# Sequence changes in a nanobody against a Vibrio phage integrase SAM-like domain-containing protein

The target was a phage integrase SAM-like domain-containing protein from Vibrio.

Target sequence: MKIRPQETIREAIDKNVDFRKHTVAPSTLRADKSKAQKLKAYLPNRPVGEFTHSDIHDIVNKLHRRYKNKTINEYLSILRAVFKRAKRDGVIEIDPMEGIDNLSVVNLEPMPFEKSEIKKCTIHL

Starting nanobody, numbered sequentially along the chain: QVQLQESGGGLVQAGGSLRLSCTASGRTFSITSMGWFRQAPGKEREFVATVILSGGITDYADSVKGRFTISRDNAKNTVYLQMNSLKPEDTAVYYCAAKVDTDDDSDIVIEYWGQGTQVTVSS

Computed backbone of the complex, before any changes:
């Protein structure tokens, strides 16, 4: 019986990024590679099939110690692509990303503070 | 700018319970997580517990798992740390922390800290 090596999470990320060299500009590819390298620092380098929902929660908690929610959502997108491919290829039956929503992002820029210019408004604490 | 106010510290006998509270004020809409750290005399500040406000994802230090519970009151911008089965080793100043996202190009969160509340567990 021939045993084939299981693809690790870091290998899968690298393959997904490398595939993009056919569809994006070189500067975009360099940015994608940099992002992937930062994400890999937070991942145990295990076969893709060994990841559980609990492992993804642990990764999110580690990322949240340093990164904003918007940045974490970019990392989650990379992981979703890896596990979706793995499920499609039959490497896994259950996607550990199922039920893991993107984190809420506050996209509103503060309006310029103009209250000192508005005579009819008073702001109180 | 976010201000954090802890309360609920005190003296308790080993095996007892205490509940800490931390209330956030100021630009609270930008807070993405809140949590607790502690520092015993002569030691480095250590992680205790955190909750990511989006989705309510929690994390705990191994030394407190099963004994401490972090929870949140969304309406009051308040997090609680329920501390059960307290040990003398839990004696420390407990600090509330909040992580805040900024709307700029940086990937990195900003942290705010409370003044701390003393917890003393007598044997």
């Amino acid at each position: 019986m021939k045993i084939r090596p299981q693809e690790t999470i870091r290998e899968a990320i690298d393959k997904n990024v490398d595939f993009r060299k056919h569809t994006v500009a070189p500067s975009t590819l360099r940015a994608d590679k940099s992002k992937a390298q930062k994400l890999k620092a937070y991942l145990p380098n295990r076969p893709v099939g060994e990841f559980t929902h609990s492992d993804i929660h642990d990764i999110v908690n580690k990322l949240h110690r340093r990164y904003k929610n918007k940045t974490i959502n970019e990392y989650l997108s990379i992981l979703r692509a890896v596990f979706k491919r793995a499920k499609r290829d039959g490497v896994i039956e259950i996607d550990p990303m199922e039920g893991i929503d993107n984190l809420s992002v506050v996209n509103l820029e503060p309006m310029p503070f103009e209250k000192s210019e508005i005579k009819k408004c008073t702001i109180h604490l | 700018q976010v201000q954090l106010q802890e309360s609920g510290g005190g003296l308790v006998q080993a095996g007892g319970s205490l509940r800490l509270s931390c209330t956030a004020s100021g630009r609270t809409f930008s807070i993405t997580s809140m949590g607790w750290f502690r520092q015993a005399p002569g030691k480095e500040r250590e992680f205790v517990a955190t909750v990511i406000l989006s989705g309510g994802i929690t994390d705990y230090a191994d030394s407190v798992k099963g004994r401490f519970t972090i929870s949140r009151d969304n309406a009051k911008n308040t997090v609680y740390l329920q501390m059960n089965s307290l040990k003398p080793e839990d004696t420390a100043v407990y600090y509330c922390a909040a992580k805040v996202d900024t709307d700029d190009d940086s990937d990195i969160v900003i942290e705010y800290w409370g003044q701390g509340t003393q917890v003393t567990v007598s044997s």

All structures and binding effects described here were computed, not measured, and any of them could be wrong.

## 1. I57M/D59L

Both changes fell in CDR2 of the parent, the best design so far and here the starting nanobody. I57 made only slight contact with target V60 and N61. D59 lay against target N61 and formed a salt bridge with target R65. The double mutant was predicted to be deleterious, so the parent was kept. Its pose was too uncertain for new contacts to be read. Leucine can neither pair with the charge on R65 nor hydrogen-bond to N61, which probably contributed, although the pair does not separate D59L from I57M.

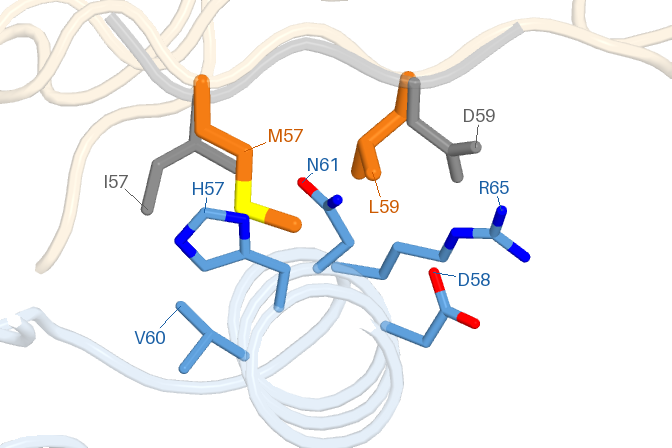
Close-up of D59L and I57M laid onto the parent's pose, with the old side chains gray, the new ones orange and target residues H57, D58, V60, N61 and R65 blue. The close-ups each come from a single predicted structure, whose polar contacts are dashed; the text counts only contacts that most of the models share.

## 2. D107S

In CDR3, the side chain of D107 packed against target Y67 and T71 and hydrogen-bonded to T71, while its backbone paired with that of target K68. Serine at this position was predicted to weaken binding, and the parent stayed in place. The model gave no reliable placement for S107. Serine is small and uncharged, so the likely cost was the loss of a negative charge near a basic stretch of the target.

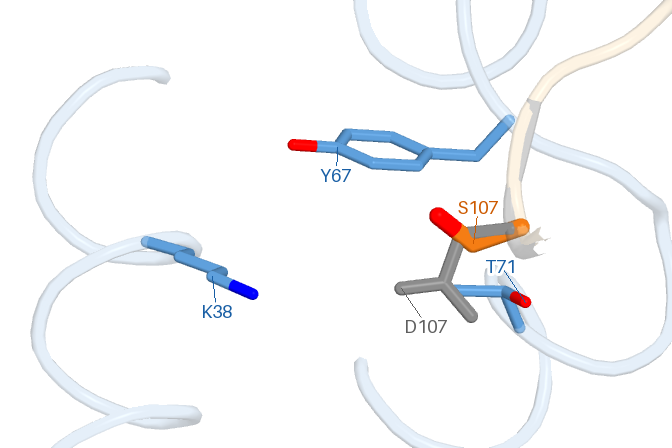
Close-up of D107S with target residues K38, Y67 and T71.

## 3. D59T

This mutant changed D59 alone, replacing the acid that packed on target N61 and bridged to target R65. The change was predicted to be neutral, and the parent was retained. The pose shifted, and T59 hydrogen-bonded to N61 without any salt bridge to R65. The new polar contact may have offset the lost charge pair.

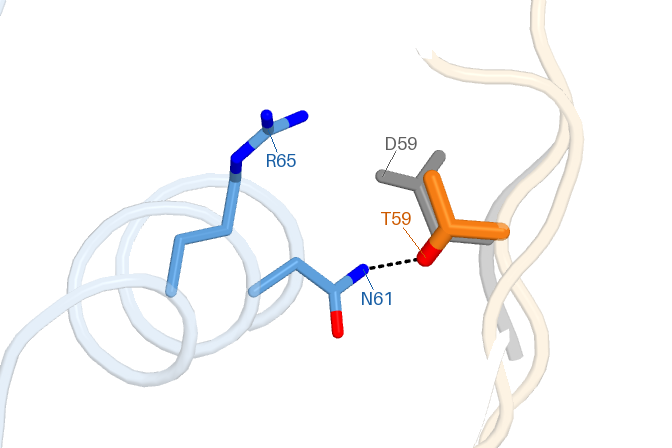
Close-up of D59T with target residues N61 and R65.

## 4. S106A/D107Y

These neighbors sit in CDR3. The backbone of S106 hydrogen-bonded to target K68; D107 packed on target Y67 and T71, hydrogen-bonded to T71 and paired with K68 through its backbone. The double mutant strongly underperformed the parent in silico and was not carried forward. No dependable pose emerged. Tyrosine replaced a compact acid with a bulky, uncharged ring, a plausible source of trouble, but the share due to S106A is unknown.

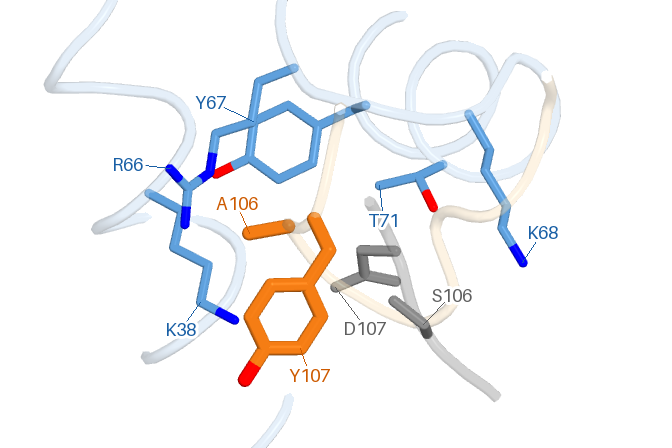
Close-up of D107Y and S106A laid onto the parent's pose, with target residues K38, R66, Y67, K68 and T71.

## 5. I52L/I57Y/S106D

Here two CDR2 changes were joined to one in CDR3. I52 packed on target N61 and H64, I57 grazed V60 and N61, and the backbone of S106 hydrogen-bonded to K68. Together the changes were predicted to destabilize the complex severely, leaving the parent unchanged. The new side chains could not be placed with confidence. Tyrosine is much larger than isoleucine and may have fitted poorly, but nothing here isolates any one of the three changes.

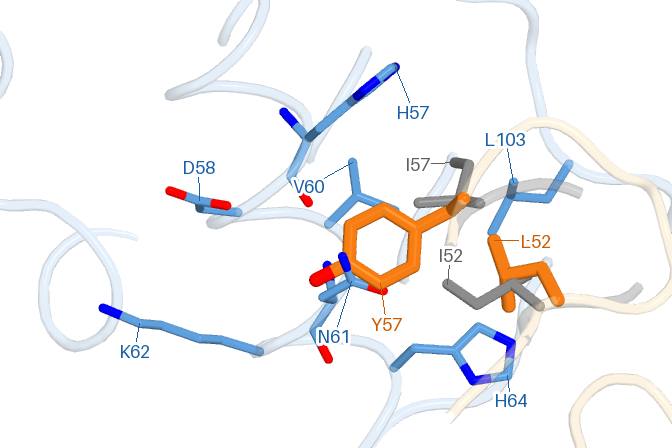
Close-up of I52L and I57Y laid onto the parent's pose, with target residues H57, D58, V60, N61, K62, H64 and L103.

## 6. D101Q/D107W

D101, in CDR3, packed on target K68, and its side chain hydrogen-bonded to the backbone of target N69. D107 contacted Y67, K68 and T71 as before. This mutant was predicted to impair binding by a large margin, and the parent was kept. Its interface was not resolved well enough to describe. Both changes removed a negative charge close to K68, which may explain the result, though not how much each contributed.

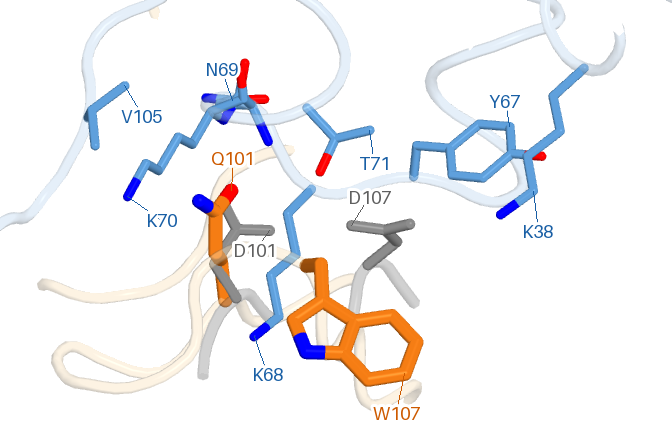
Close-up of D107W and D101Q laid onto the parent's pose, with target residues K38, Y67, K68, N69, K70, T71 and V105.

## 7. I108N/E111N

I108 packed on target R66 and Y67, whereas E111, also in CDR3, had no steady target contact. The double mutant outperformed the parent in silico and became the new parent. N108 made only marginal contact with target K68, and N111 made none that lasted. Elsewhere, I57 packed on target H57, and the side chain of K99 hydrogen-bonded to the backbone of Y67 but no longer packed on R65. The backbone pairings of D107 with K68 and of V109 with R66 were lost. These contacts do not explain the gain, and the two changes were not separated.

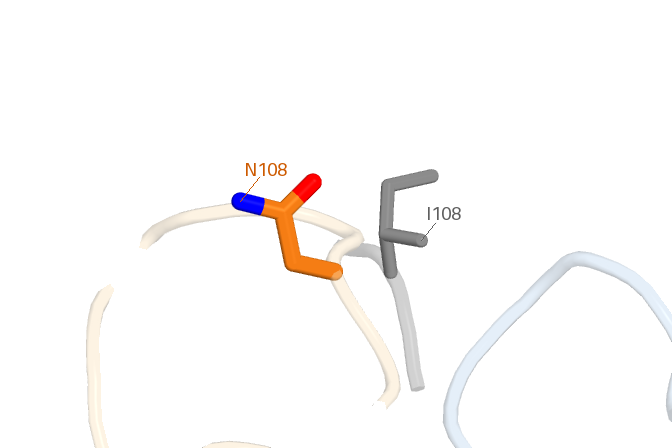
Close-up of I108N with the old binder laid onto the new pose; no target residue is close enough to be drawn.

## 8. D107F

In the new parent, D107 still packed on target Y67 and hydrogen-bonded to T71. Phenylalanine was predicted to be highly deleterious here, so D107 remained. F107 had no trustworthy pose. Its side chain carries no charge and cannot hydrogen-bond, which probably suited this polar, basic surroundings poorly.

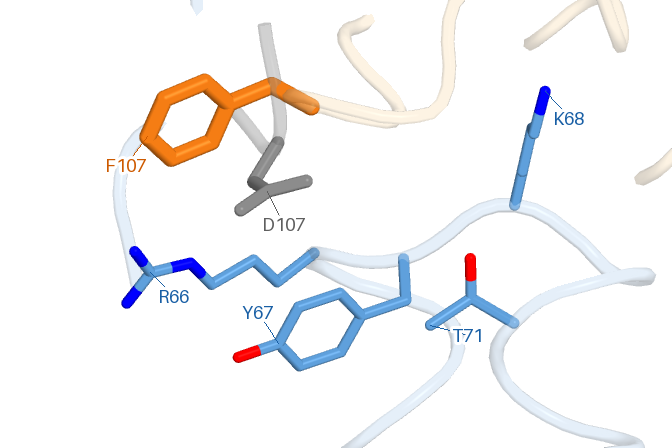
Close-up of D107F with target residues R66, Y67, K68 and T71.

## 9. T58E/D101E/V109F

The backbone of T58, in CDR2, hydrogen-bonded to target N61. In CDR3, D101 packed on K68 and hydrogen-bonded to the backbone of N69, while V109 packed on Y67 and K68. Changing all three was predicted to weaken binding greatly, and the parent stood. No new contacts could be assigned with confidence. Every replacement was larger than the original, so crowding is a reasonable suspicion, but the culprit cannot be singled out.

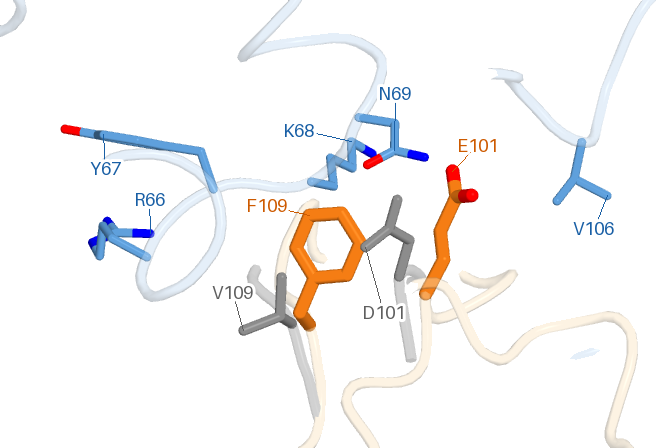
Close-up of V109F and D101E laid onto the parent's pose, with target residues R66, Y67, K68, N69 and V106.

## 10. T50H/S54Y/D107M

T50 made slight contact with target N61. S54, also in CDR2, packed on L103 and S104 and hydrogen-bonded to S104, including its backbone. D107 packed on Y67 and hydrogen-bonded to T71. The triple mutant was predicted to destabilize the complex by a wide margin and was dropped. Its pose was unreliable. Methionine again removed the charge at 107, and tyrosine was far bulkier than serine at 54; either could have contributed.

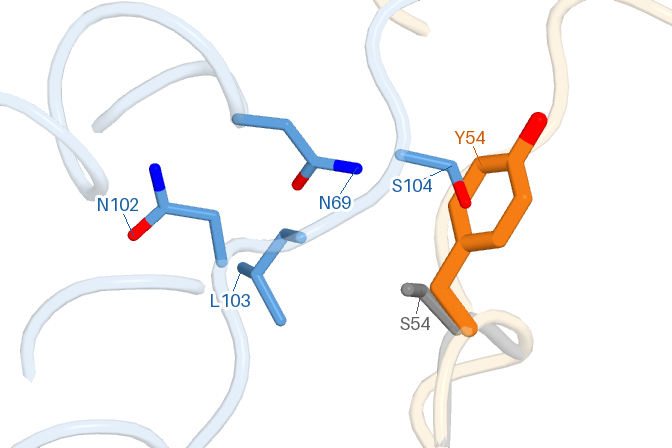
Close-up of S54Y laid onto the parent's pose, with target residues N69, N102, L103 and S104.

## 11. K99R

The side chain of K99, in CDR3, hydrogen-bonded to the backbones of target H64 and Y67 and packed on H64. Arginine was predicted to strengthen binding, and K99R was carried forward in a new parent. The pose shifted. R99 kept those contacts, packed on L125 and hydrogen-bonded to N69 and H124. I52 also reached L103, V100 reached L108, and the side chain of T102 hydrogen-bonded to K68; D107 lost its bond to T71 and V109 its packing on K68. Arginine's larger head group can hydrogen-bond to more partners than lysine's, a likely reason for the gain.

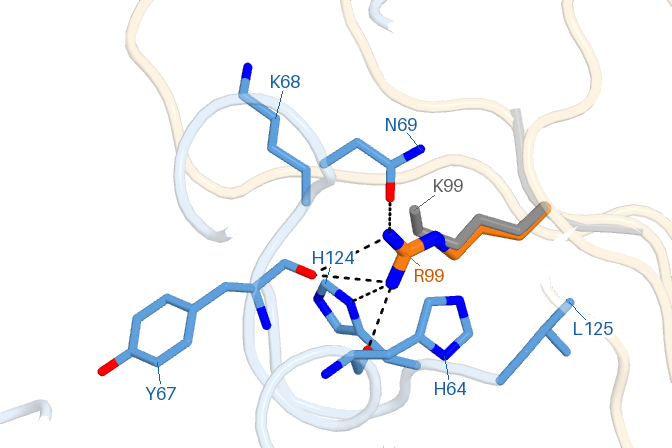
Close-up of K99R with the old binder laid onto the new pose, and target residues H64, Y67, K68, N69, H124 and L125.

## 12. I52L

I52 now packed on target H64 and L103, and this mutant tested leucine there alone. It was predicted to impair binding severely, so I52 was kept. L52 nevertheless packed on the same two residues; the only listed loss was the packing of binder I110 on target F113. The contacts do not account for so large an effect.

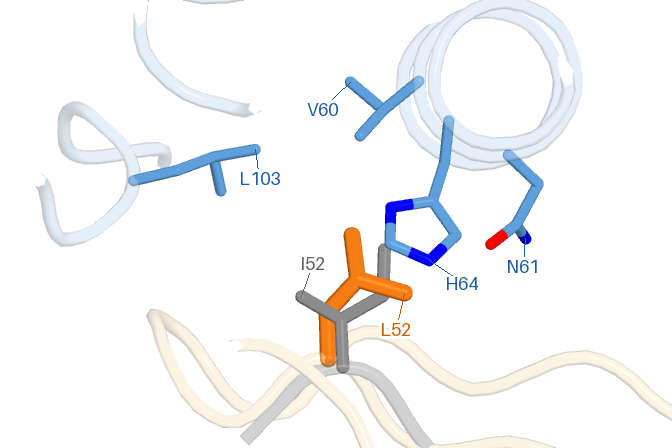
Close-up of I52L with target residues V60, N61, H64 and L103.

## 13. T102V

T102, in CDR3, hydrogen-bonded to target K68 through both its backbone and its side chain. Valine made no clear difference in silico, and the parent was retained. V102 kept the backbone bond. D107 regained its hydrogen bond to T71, while V100 lost its packing on L108. The surviving backbone bond may be why the change was tolerated.

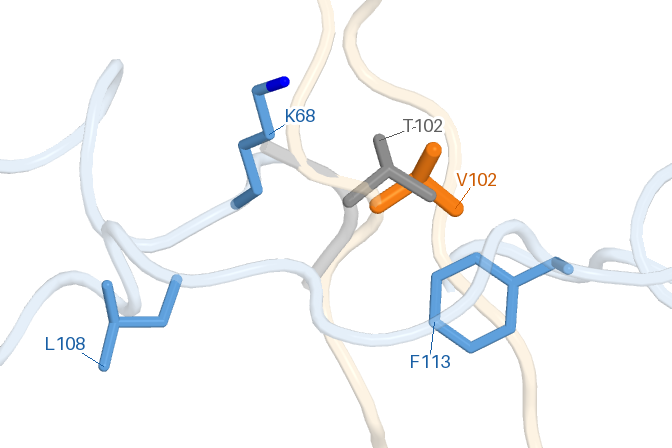
Close-up of T102V with target residues K68, L108 and F113.

## 14. G55L

G55, in CDR2, had no steady contact with the target. Leucine at this position was predicted to be beneficial, and G55L entered the new parent. L55 packed on target D101 and L103, while I52 and S54 gave up their packing on L103 and V100 its packing on L108. The likely benefit was a hydrophobic side chain set against L103 where glycine had offered none.

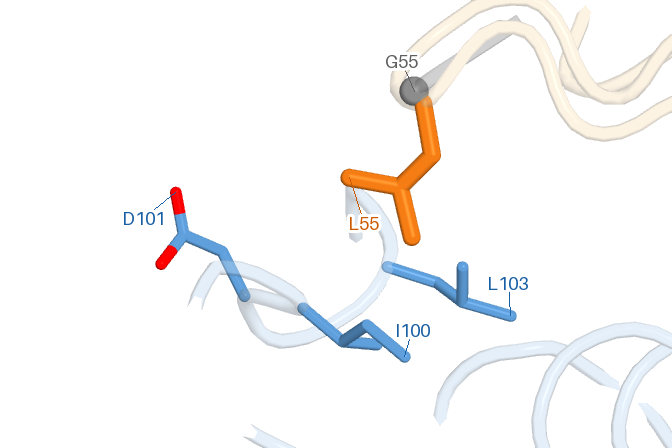
Close-up of G55L with target residues I100, D101 and L103.

## 15. A97G

A97, in CDR3, packed on target L125. Its replacement by glycine was predicted to be neutral, and the parent did not change. G97 only brushed L125, as expected for a residue without a side chain, while I110 gained packing on target I118.

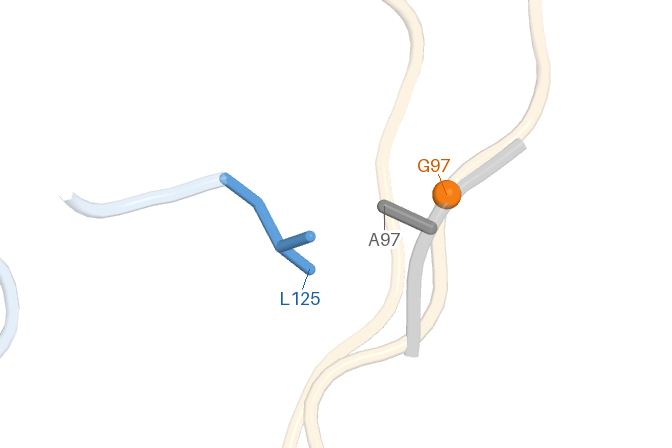
Close-up of A97G with target residue L125.

## 16. T58I/T102V

The backbone of T58 hydrogen-bonded to target N61; T102 bonded to K68 through both backbone and side chain. Relative to the parent, the pair was predicted to leave binding essentially unchanged, and neither change was adopted. Both backbone bonds persisted, which may explain the tolerance. S33 packed on H64, S54 packed on L103 and D107 bonded to T71, but D107 lost a salt bridge with R66.

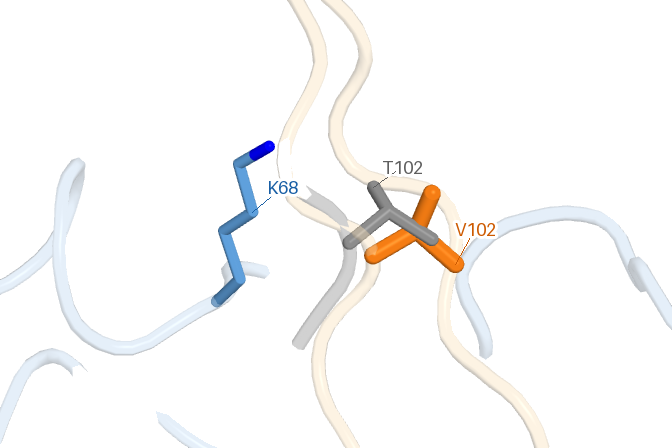
Close-up of T102V with target residue K68.

## 17. R27N/T32S/T58I

Two CDR1 changes were combined with one in CDR2. R27 packed on target M111, T32 packed on N69, and the backbone of T58 hydrogen-bonded to N61. The triple mutant was predicted to improve binding and replaced the parent. N27 barely met L108, S32 hydrogen-bonded to N69, and I58 kept the backbone bond. S30 packed on V106, L55 on I100, and R99 hydrogen-bonded to N69; packing of F29 on V106, T50 on L125 and D101 on K68 was lost. The polar match between S32 and N69 may have helped, but no single change can be credited.

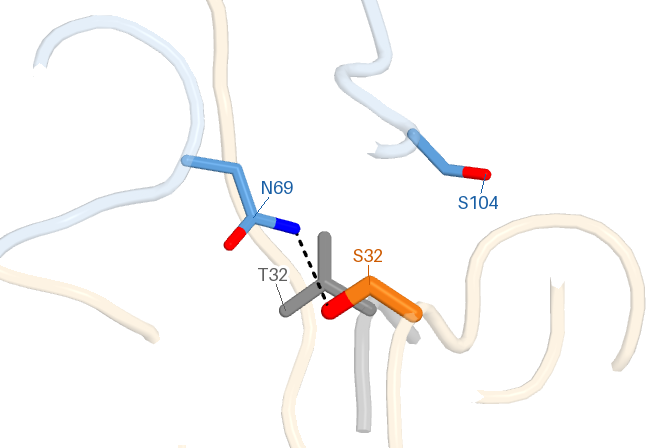
Close-up of T32S with target residues N69 and S104.

## Final design and what this target wants from a binder

The last mutant was the best design overall. It carried R27N, T32S, G55L, T58I, K99R, I108N and E111N, and was predicted to bind far better than the starting nanobody, with a confidently modelled interface.

Final sequence: QVQLQESGGGLVQAGGSLRLSCTASGNTFSISSMGWFRQAPGKEREFVATVILSLGIIDYADSVKGRFTISRDNAKNTVYLQMNSLKPEDTAVYYCAARVDTDDDSDNVINYWGQGTQVTVSS

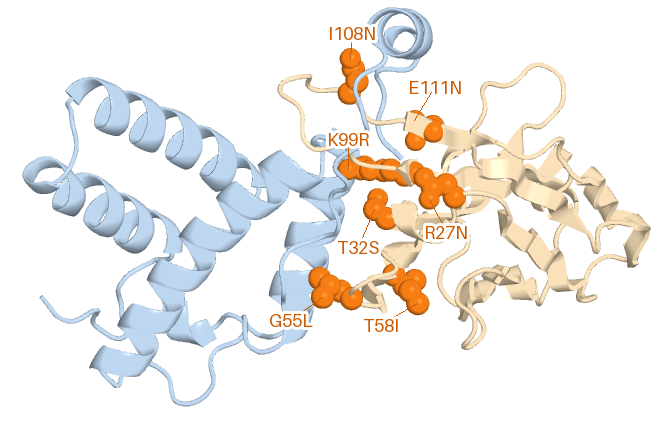
The whole final complex, with the target pale blue, the binder pale orange and the side chains that differ from the start shown as orange spheres.

The predictions favor arginine at 99, where it hydrogen-bonded to target N69 and the backbones of H64 and Y67 and packed on L125. They favor leucine at 55, against I100, D101 and L103, and isoleucine at 52, against H64; leucine at 52 was costly even alone.

They also favor acids facing the target's basic surface. In the final model D59 bridged to R65, D104 to K68, and D103 and D105 to K70, although the last three were never varied. D59 tolerated threonine in the starting design, so its charge may not be essential. Aspartate at 107 should be kept: serine and phenylalanine each hurt alone, and tyrosine, tryptophan and methionine appeared only in losing combinations. Yet D107 had no listed contact in the final interface, so its role remains uncertain.

Positions 58 and 102 contributed backbone hydrogen bonds to N61 and K68, and uncharged side chains were tolerated at both. Glycine was tolerated at 97. Asparagine at 108 and 111, and the changes at 27 and 32, are supported only as groups. Bulky replacements at 54, 57 and 109, and any change at 101, are best approached with caution, because they failed only alongside other changes.